Student: What is the target, and where does the antibody sit on it?

Tutor: It is a repressor protein, or possibly one domain of it, from an unclassified Caudoviricetes phage. The site spans helices and loops, mixing charged and hydrophobic side chains.

Student: Here is the target: MGFKERFTQLRKELGLTQEQLAEKLGMGYTRTAISAWEVGRNEPSNSDTVKIAEFFGVSTDYLLGKTDIRNIEDEFKTIYSKEIEGLTEEEIKEALEFYKVIKNRRKKEK

And the starting Fv, numbered sequentially along each chain: VH: EVQLVESGGGLVQPGGSLRLSCAASGFTFSSYWMSWVRQAPGKGLEWVSLITISGSTSYADSVKGRFIISRDNSKNTLYLQMNSLRAEDTAVYYCAREGYRPGDDVWGQGTTVTVSS VL: DIQLTQSPSFLSASVGDRVTITCRASQGIYNYLAWYQQKPGKAPKLLIYGARRLQSGVPSRFSGSGSGTEFKLTISSLQPEDFATYYCQQAKKIPQTTFGQGTRLEIK

Folding the sequences together gives this model.
Amino acid sequence: MGFKERFTQLRKELGLTQEQLAEKLGMGYTRTAISAWEVGRNEPSNSDTVKIAEFFGVSTDYLLGKTDIRNIEDEFKTIYSKEIEGLTEEEIKEALEFYKVIKNRRKKEK
Amino acid sequence: EVQLVESGGGLVQPGGSLRLSCAASGFTFSSYWMSWVRQAPGKGLEWVSLITISGSTSYADSVKGRFIISRDNSKNTLYLQMNSLRAEDTAVYYCAREGYRPGDDVWGQGTTVTVSS
Amino acid sequence: DIQLTQSPSFLSASVGDRVTITCRASQGIYNYLAWYQQKPGKAPKLLIYGARRLQSGVPSRFSGSGSGTEFKLTISSLQPEDFATYYCQQAKKIPQTTFGQGTRLEIK
């Protein structure tokens, strides 16, 4: 499952038409561009991918199909739910930032 | 600075009508979805209506057929025409600019509508 | 329709306390949840969007957590200006968004 399937799923989750999503994404987006992405005719730019991920509140890795977990904080809390029990919120924030560093290092190795 | 200023509230008898206005400034009004949200005295928030950039409208079931949302992009103004008013329509009515992200809205300070039998 | 139920409906706490408010959704809404603060006579102010993302200008003592059906708003060290009513809002179904019933927070 790659970008086009996930993008279409996210749009339909919010109950938006392609035109409505283009309106919500803002200047520079059209229904035609949305349609082309959903059918796989075009691929989004890196900047488009970041904007789309931010709009839906998901990671770019999720949007591109590299993980099934939408959000890195959700991914961290899902994987390490037992390990973070009893930690303060500040300790959890510190652990999450460390997790982000490790995950970014793994992306660069690929 | 983004500002939304509602006006047109007042006291009206059941069955009457009012037209609310929301003057927008500090942003490109025509580029945003706009909505109305109301709050009855001592109660929580209730979404009322929404209008898109293309002019498509949506309404809560409680107001369908009685309220009409509209916009005038040349005047940067959102409207709510309220007809056949009922006591349960008594509320503060907020104008809201829908954000680009879900849940990223900007709100006005509200205008009070009182429907008194 | 997506119903949101907040708990508690009313909360009294002291300055410096950690306060947690819970919002439960009647069905899964992923992370499409926002938290608002409303002071008497004022419009609601957005605190948290996307369940956990802090809105610009909001103090870092506010945080959001949760996904799916259960969400929490936490104030790590309560300040006098945090006296307000707090609402959660689901933003999964955008034209027909709904709000929780509210939690009134009073400072002792």
């Amino acid at each position: 499952m790659g970008f086009k399937e996930r993008f279409t799923q996210l749009r339909k989750e919010l109950g938006l038409t392609q035109e409505q999503l283009a309106e919500k994404l803002g200047m520079g987006y059209t229904r035609t561009a949305i349609s082309a992405w959903e059918v796989g005719r075009n691929e989004p730019s890196n900047s488009d991918t970041v904007k789309i991920a931010e709009f839906f509140g998901v990671s770019t890795d999720y949007l591109l199909g590299k993980t099934d977990i939408r959000n890195i904080e959700d991914e961290f809390k899902t994987i390490y739910s037992k390990e973070i029990e009893g930690l303060t919120e500040e300790e959890i924030k510190e652990a999450l930032e460390f997790y982000k560093v490790i995950k970014n290092r793994r992306k660069k190795e690929k | 600075e983004v500002q939304l200023v509602e006006s047109g509230g007042g006291l009206v008898q059941p069955g009457g009508s009012l037209r609310l206005s929301c003057a927008a400034s500090g942003f490109t009004f025509s580029s945003y979805w706009m909505s109305w949200v109301r709050q009855a005295p001592g109660k929580g928030l209730e979404w009322v209506s929404l209008i898109t950039i293309s002019g498509s409208t949506s309404y809560a079931d409680s107001v369908k057929g009685r309220f009409i949302i509209s916009r005038d992009n040349s005047k940067n103004t959102l409207y709510l025409q309220m007809n056949s008013l009922r006591a349960e329509d008594t509320a503060v009515y907020y104008c809201a600019r829908e954000g680009y992200r879900p849940g990223d809205d900007v709100w006005g300070q509200g205008t009070t509508v009182t429907v008194s039998s | 329709d997506i119903q949101l139920t907040q708990s508690p409906s009313f909360l009294s706490a002291s300055v410096g306390d950690r306060v947690t408010i819970t919002c439960r959704a009647s069905q899964g809404i992923y992370n499409y949840l926002a938290w608002y603060q409303q002071k008497p006579g004022k419009a609601p102010k957005l605190l948290i969007y996307g369940a956990r993302r802090l809105q610009s200008g909001v103090p870092s003592r506010f945080s959001g957590s949760g996904s799916g059906t259960e969400f929490k708003l936490t104030i790590s060290s309560l300040q006098p200006e945090d006296f307000a009513t707090y609402y959660c809002q689901q933003a999964k179904k955008i034209p027909q968004t709904t709000f929780g019933q509210g939690t009134r927070l009073e400072i002792k």

What holds them together?

Tutor: Heavy Trp33, Ile53 and Ser54 gather around target Glu23. Light Tyr30 and Tyr32 hydrogen-bond to target Glu13, and light Ile94 rests against target Leu16. All structures and outcomes here are computer predictions, not measurements. Each step is compared with the reference, the best design so far.

Student: What does heavy Tyr100→Ser + light Tyr30→Asp do?

Tutor: The predicted effect is strongly negative, and the variant cannot be placed reliably. Heavy Tyr100 only grazes the target, but light Tyr30 contacts target Glu13 and Arg70. Losing that ring and bringing an acid near Glu13 may both hurt.

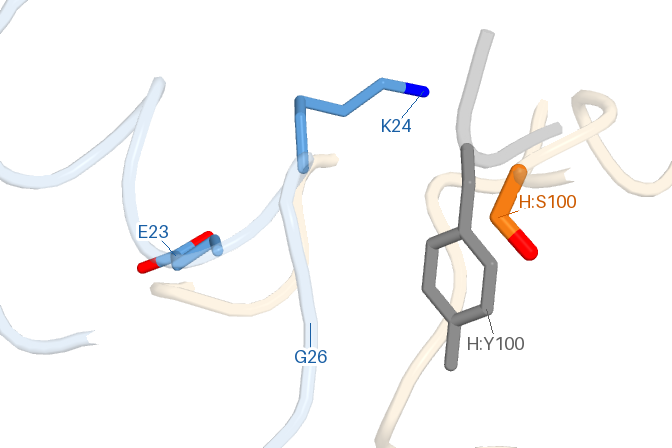
Heavy Tyr100→Ser overlaid on the earlier pose near target Glu23, Lys24 and Gly26, with the old side chain gray, the new orange and the target blue. The close-ups each come from a single predicted structure, whose polar contacts are dashed; a bond that most other predictions lack is treated as absent in the text.

Student: And heavy Ser54→Tyr + light Arg52→Tyr?

Tutor: The predicted effect is negative. Heavy Tyr54 lies against target Glu19 and Glu23 but lacks serine's hydrogen bonds to Glu23. In light CDR2, tyrosine trades salt bridges with target Glu73 and Asp74 for a hydrogen bond to Asn71. A neutral ring probably suits those acids less well.

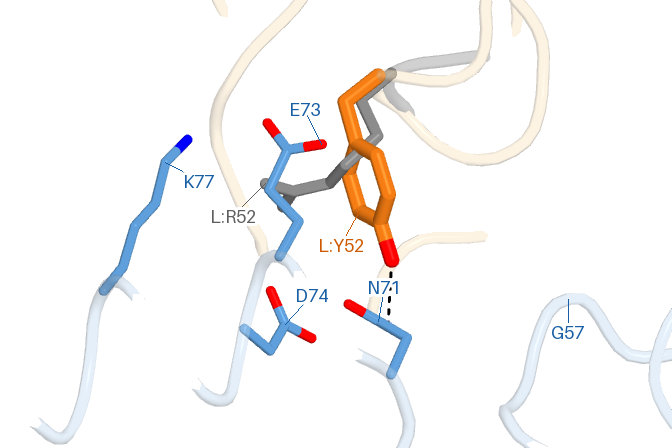
Light Arg52→Tyr near target Asn71, Glu73 and Asp74.

Student: What about light Tyr30→Gln + light Arg52→Tyr?

Tutor: This has a large negative predicted effect, with no dependable pose. Both original side chains contact target acids. Position 30 again loses its ring, which may matter, though its share is not isolated.

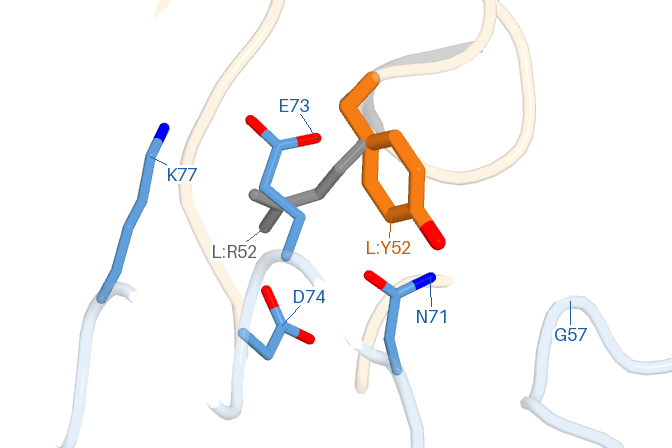
Light Arg52→Tyr overlaid on the earlier pose near target Glu73 and Asp74.

Student: Heavy Arg101→Tyr + light Ala91→Gly?

Tutor: The prediction is negative. In heavy CDR3, contact shifts from target Glu54 to Phe55, perhaps sacrificing a useful charge attraction. Light position 91 merely brushes target Leu14 either way.

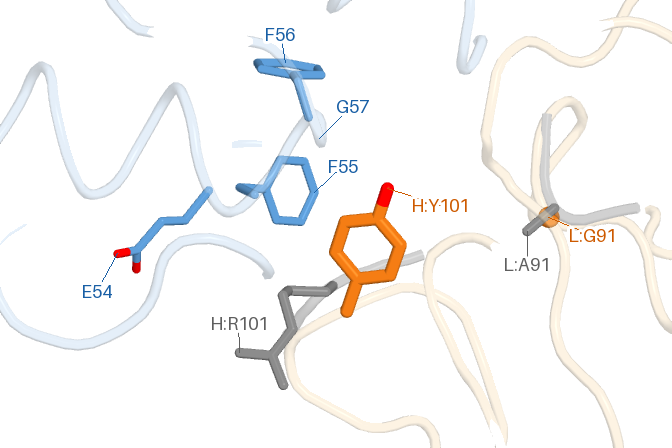
Heavy Arg101→Tyr + light Ala91→Gly near target Glu54, Phe55 and Phe56.

Student: How does heavy Ser54→Arg + light Arg53→Gln fare?

Tutor: Its predicted effect is negative. Heavy Arg54 forms salt bridges with target Glu19 and Glu23, while light Gln53 loses a faint contact with target Glu54. The contacts don't readily explain this, although salt bridges exposed to water often contribute little.

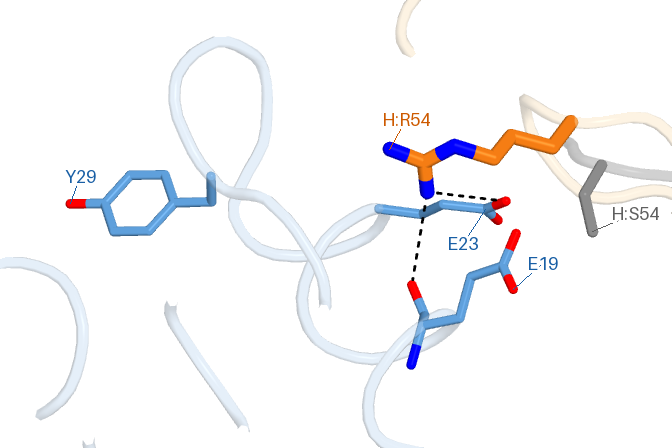
Heavy Ser54→Arg beside target Glu19 and Glu23.

Student: And heavy Glu98→Asp + heavy Gly99→Leu?

Tutor: The predicted effect is positive, so this pair enters the reference. In heavy CDR3, Glu98 hardly reaches target Lys24, whereas Asp98 forms a salt bridge with it. Leu99 gives up glycine's backbone hydrogen bond to that lysine and makes no lasting contact. The shorter acid may position its charge better, though leucine could also reshape the loop.

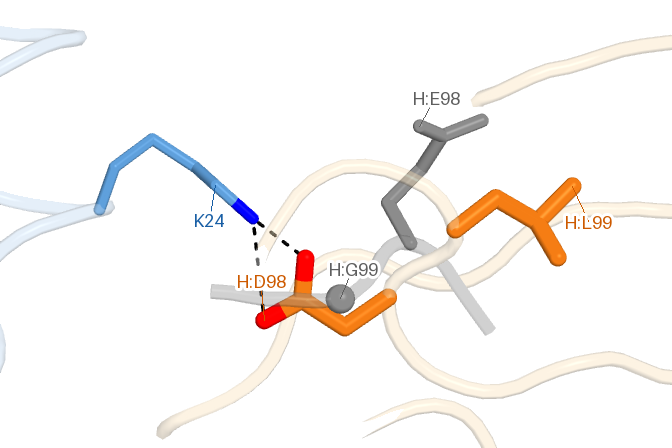
Heavy Glu98→Asp + heavy Gly99→Leu beside target Lys24.

Student: What happens with heavy Ser54→Tyr + light Ile94→Met?

Tutor: It comes out negative in the prediction. Light Met94 keeps isoleucine's contacts with target Leu14 and Leu16, reaches Lys24 and adds a backbone hydrogen bond to Leu14. But heavy Tyr54 again forfeits the hydrogen bonds to target Glu23, which may outweigh those additions.

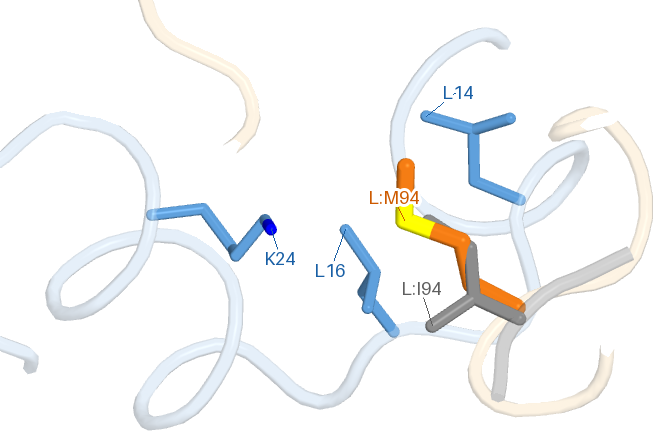
Light Ile94→Met beside target Leu14, Leu16 and Lys24.

Student: Heavy Tyr100→Trp + heavy Pro102→Arg?

Tutor: The predicted effect is sharply negative, and no trustworthy pose emerges. Heavy Pro102 sits against target Phe55 in the reference. Replacing that compact, rigid ring with a long charged chain, while enlarging position 100, may disrupt the loop's fit.

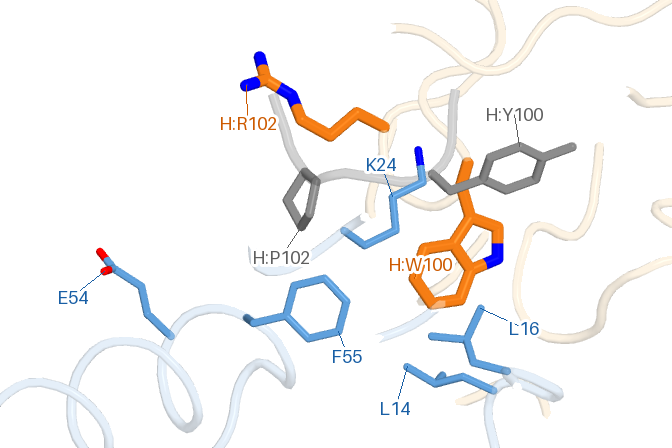
Heavy Tyr100→Trp + heavy Pro102→Arg near target Lys24, Glu54 and Phe55.

Student: And light Lys93→Arg + light Pro95→Leu?

Tutor: Here the predicted effect is positive, and both mutations join the reference. Neither original residue holds a target contact. Arg93 still makes none, and Leu95 only skims target Gly15 and Gln20. However, nearby light Lys92 now settles against target Glu13, suggesting an indirect benefit through the shape of light CDR3.

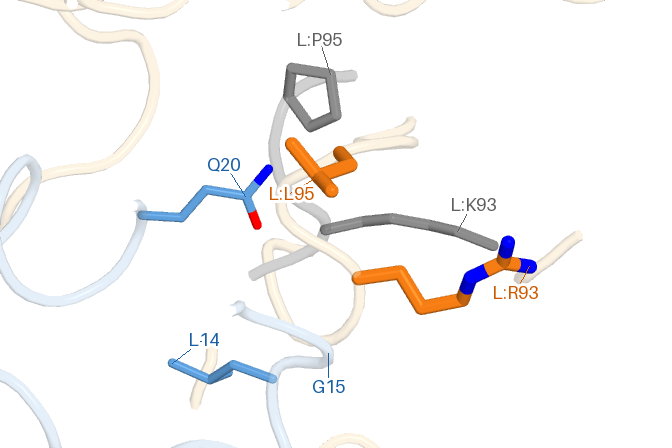
Light Lys93→Arg + light Pro95→Leu near target Leu14, Gly15 and Gln20.

Student: What about light Tyr32→Gln + light Arg52→Tyr?

Tutor: A large negative effect is predicted. Light Tyr32 hydrogen-bonds to target Glu13 and covers Leu14 and Phe56. Glutamine keeps Leu14 and bonds to the Phe56 backbone, but loses Glu13, as does light Lys92. Light Tyr52 also drops the salt bridge to target Asp74. Losing these acidic partners plausibly explains the decline.

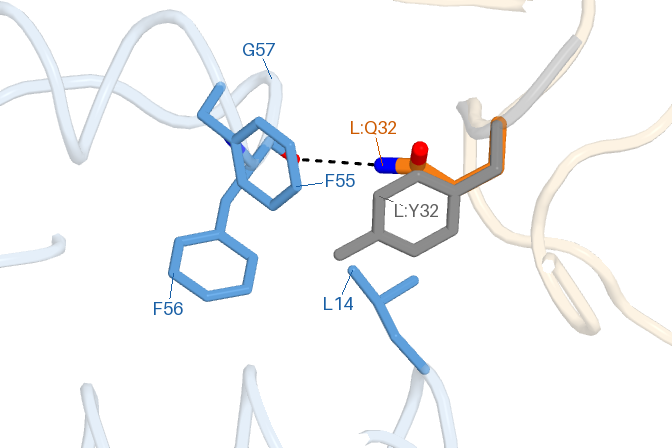
Light Tyr32→Gln near target Leu14, Phe55 and Phe56, with the old binder overlaid on the new pose.

Student: Heavy Ser54→Asn + light Tyr32→Arg?

Tutor: The predicted effect is heavily negative, and the antibody docks differently. Heavy Asn54 leaves target Glu23 for Lys12 and Gly15, while light Arg32 leaves target Glu13 for the backbone of Lys24 and Leu25. Those bonds belong to another arrangement, so they say little about the original site.

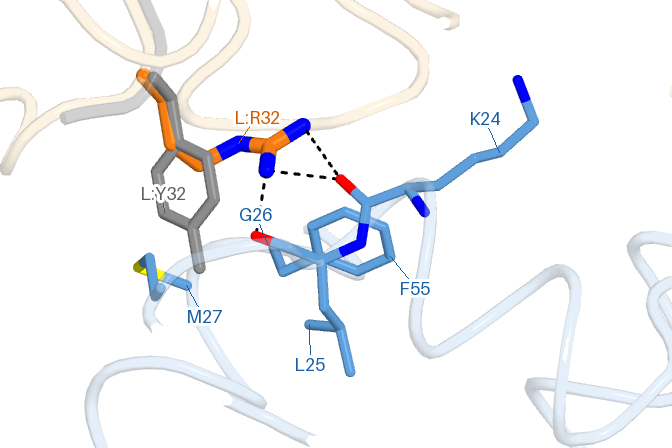
Light Tyr32→Arg near target Lys24, Leu25, Met27 and Phe55, with the old binder overlaid on the new pose.

Student: How about heavy Arg101→Asp + light Asn31→Tyr?

Tutor: The prediction is strongly negative. In the current reference, heavy Arg101 hydrogen-bonds to the backbone of target Glu23 and Lys24. Aspartate cannot donate such bonds, and heavy Tyr100 loses its backbone bond to Lys24 too. Light Tyr31 exchanges a bond to the target Gly57 backbone for one to Asp74, apparently without compensating.

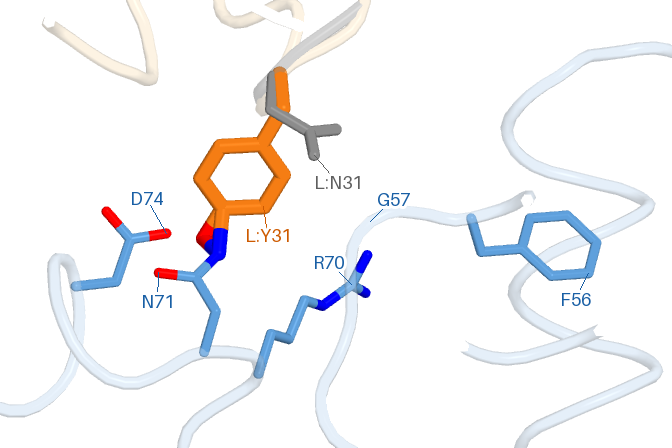
Light Asn31→Tyr near target Gly57, Asn71 and Asp74, with the old binder overlaid on the new pose.

Student: And heavy Asp98→Leu + light Lys92→Met?

Tutor: Their predicted effect is large and negative. Heavy Leu98 cannot form the salt bridge to target Lys24, and light Met92 lacks lysine's bond to the target Glu13 backbone. Heavy Tyr100 and Pro102 also lose contacts. Both positions seem to need polar groups, though the pair doesn't separate their roles.

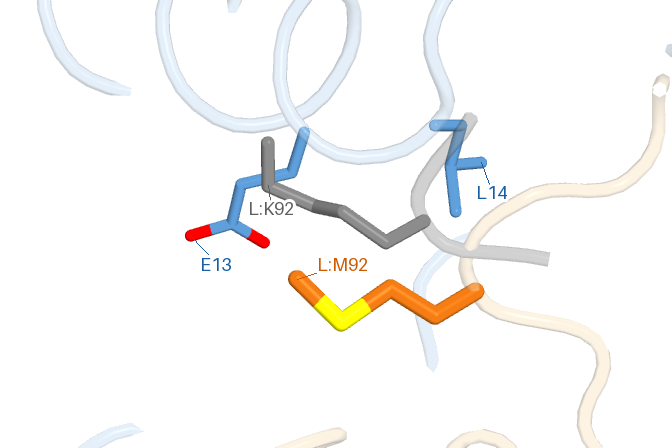
Light Lys92→Met beside target Glu13 and Leu14.

Student: What does heavy Trp33→Met + heavy Pro102→Trp give?

Tutor: A strongly negative predicted effect, with the pose left uncertain. In heavy CDR1, Trp33 spreads across target Gln20, Glu23 and Lys24 and hydrogen-bonds to Glu23. Methionine offers neither that flat face nor the donor, and tryptophan may be too bulky where proline meets target Phe55.

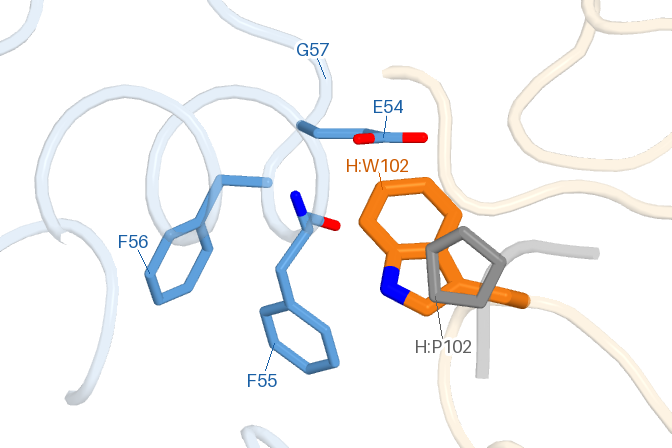
Heavy Pro102→Trp overlaid on the earlier pose near target Glu54, Phe55 and Phe56.

Student: Light Tyr32→Val + light Ile94→Gln?

Tutor: The predicted effect is markedly negative. Light Val32 loses the Glu13 bond and only brushes the target. Light Gln94 keeps target Leu16 and bonds to the Leu14 backbone, but the pose shifts and heavy-chain contacts fall away. Glutamine, arginine and valine at light 32 all accompany large losses, suggesting that tyrosine's ring and hydroxyl fit especially well.

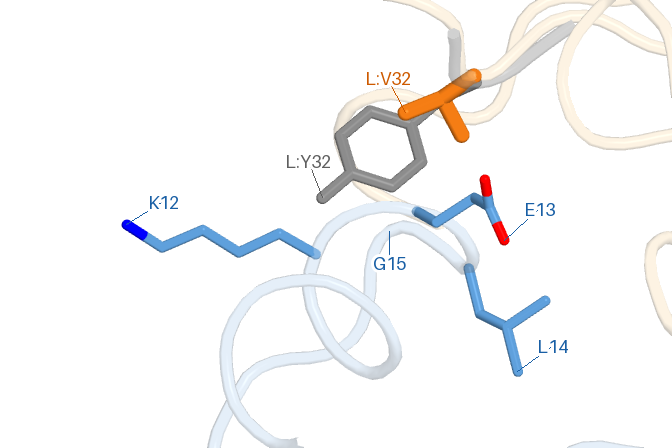
Light Tyr32→Val near target Glu13 and Leu14, with the old binder overlaid on the new pose.

Student: And light Asn31→Gly + light Lys92→Asn?

Tutor: For this pair, the predicted effect is very negative. Their bonds to the backbones of target Gly57 and Glu13 disappear, perhaps because the shorter replacements cannot reach. The pose moves, and heavy Ser54 loses its side-chain bond to target Glu23.

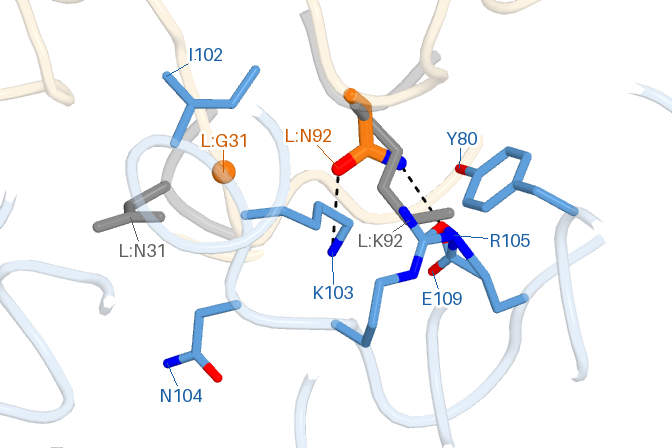
Light Asn31→Gly + light Lys92→Asn with target Tyr80, Lys103 and Arg105, the old binder overlaid on the new pose.

Student: Which design is best overall?

Tutor: The one carrying heavy Glu98→Asp + heavy Gly99→Leu + light Lys93→Arg + light Pro95→Leu. Against the start, the predicted effect is strongly positive, and the interface is modelled with confidence.

Its sequence is: VH: EVQLVESGGGLVQPGGSLRLSCAASGFTFSSYWMSWVRQAPGKGLEWVSLITISGSTSYADSVKGRFIISRDNSKNTLYLQMNSLRAEDTAVYYCARDLYRPGDDVWGQGTTVTVSS VL: DIQLTQSPSFLSASVGDRVTITCRASQGIYNYLAWYQQKPGKAPKLLIYGARRLQSGVPSRFSGSGSGTEFKLTISSLQPEDFATYYCQQAKRILQTTFGQGTRLEIK

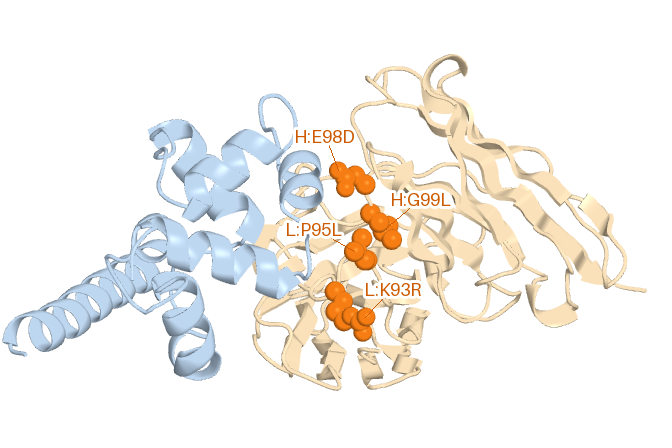
The final complex, with the target pale blue, the binder pale orange and side chains differing from the start as orange spheres.

Student: What does this target want from a binder?

Tutor: The mutations come in pairs, so individual roles remain inferences. Around target Glu23 and Lys24, the predictions favor a broad aromatic donor at heavy 33, a small hydroxyl at heavy 54, a short acid at heavy 98 and arginine at heavy 101. Compact heavy Pro102 suits target Phe55.

Around target Glu13, Leu14 and Leu16, they favor tyrosines at light 30 and 32, lysine at light 92 and hydrophobic isoleucine at light 94. Light Asn31 supplies a bond to the target Gly57 backbone, and light Arg52 a positive charge for target Asp74. Avoid stripping those aromatic rings, neutralizing those charges, or adding bulk at heavy 54 and 102, even when a replacement offers new contacts.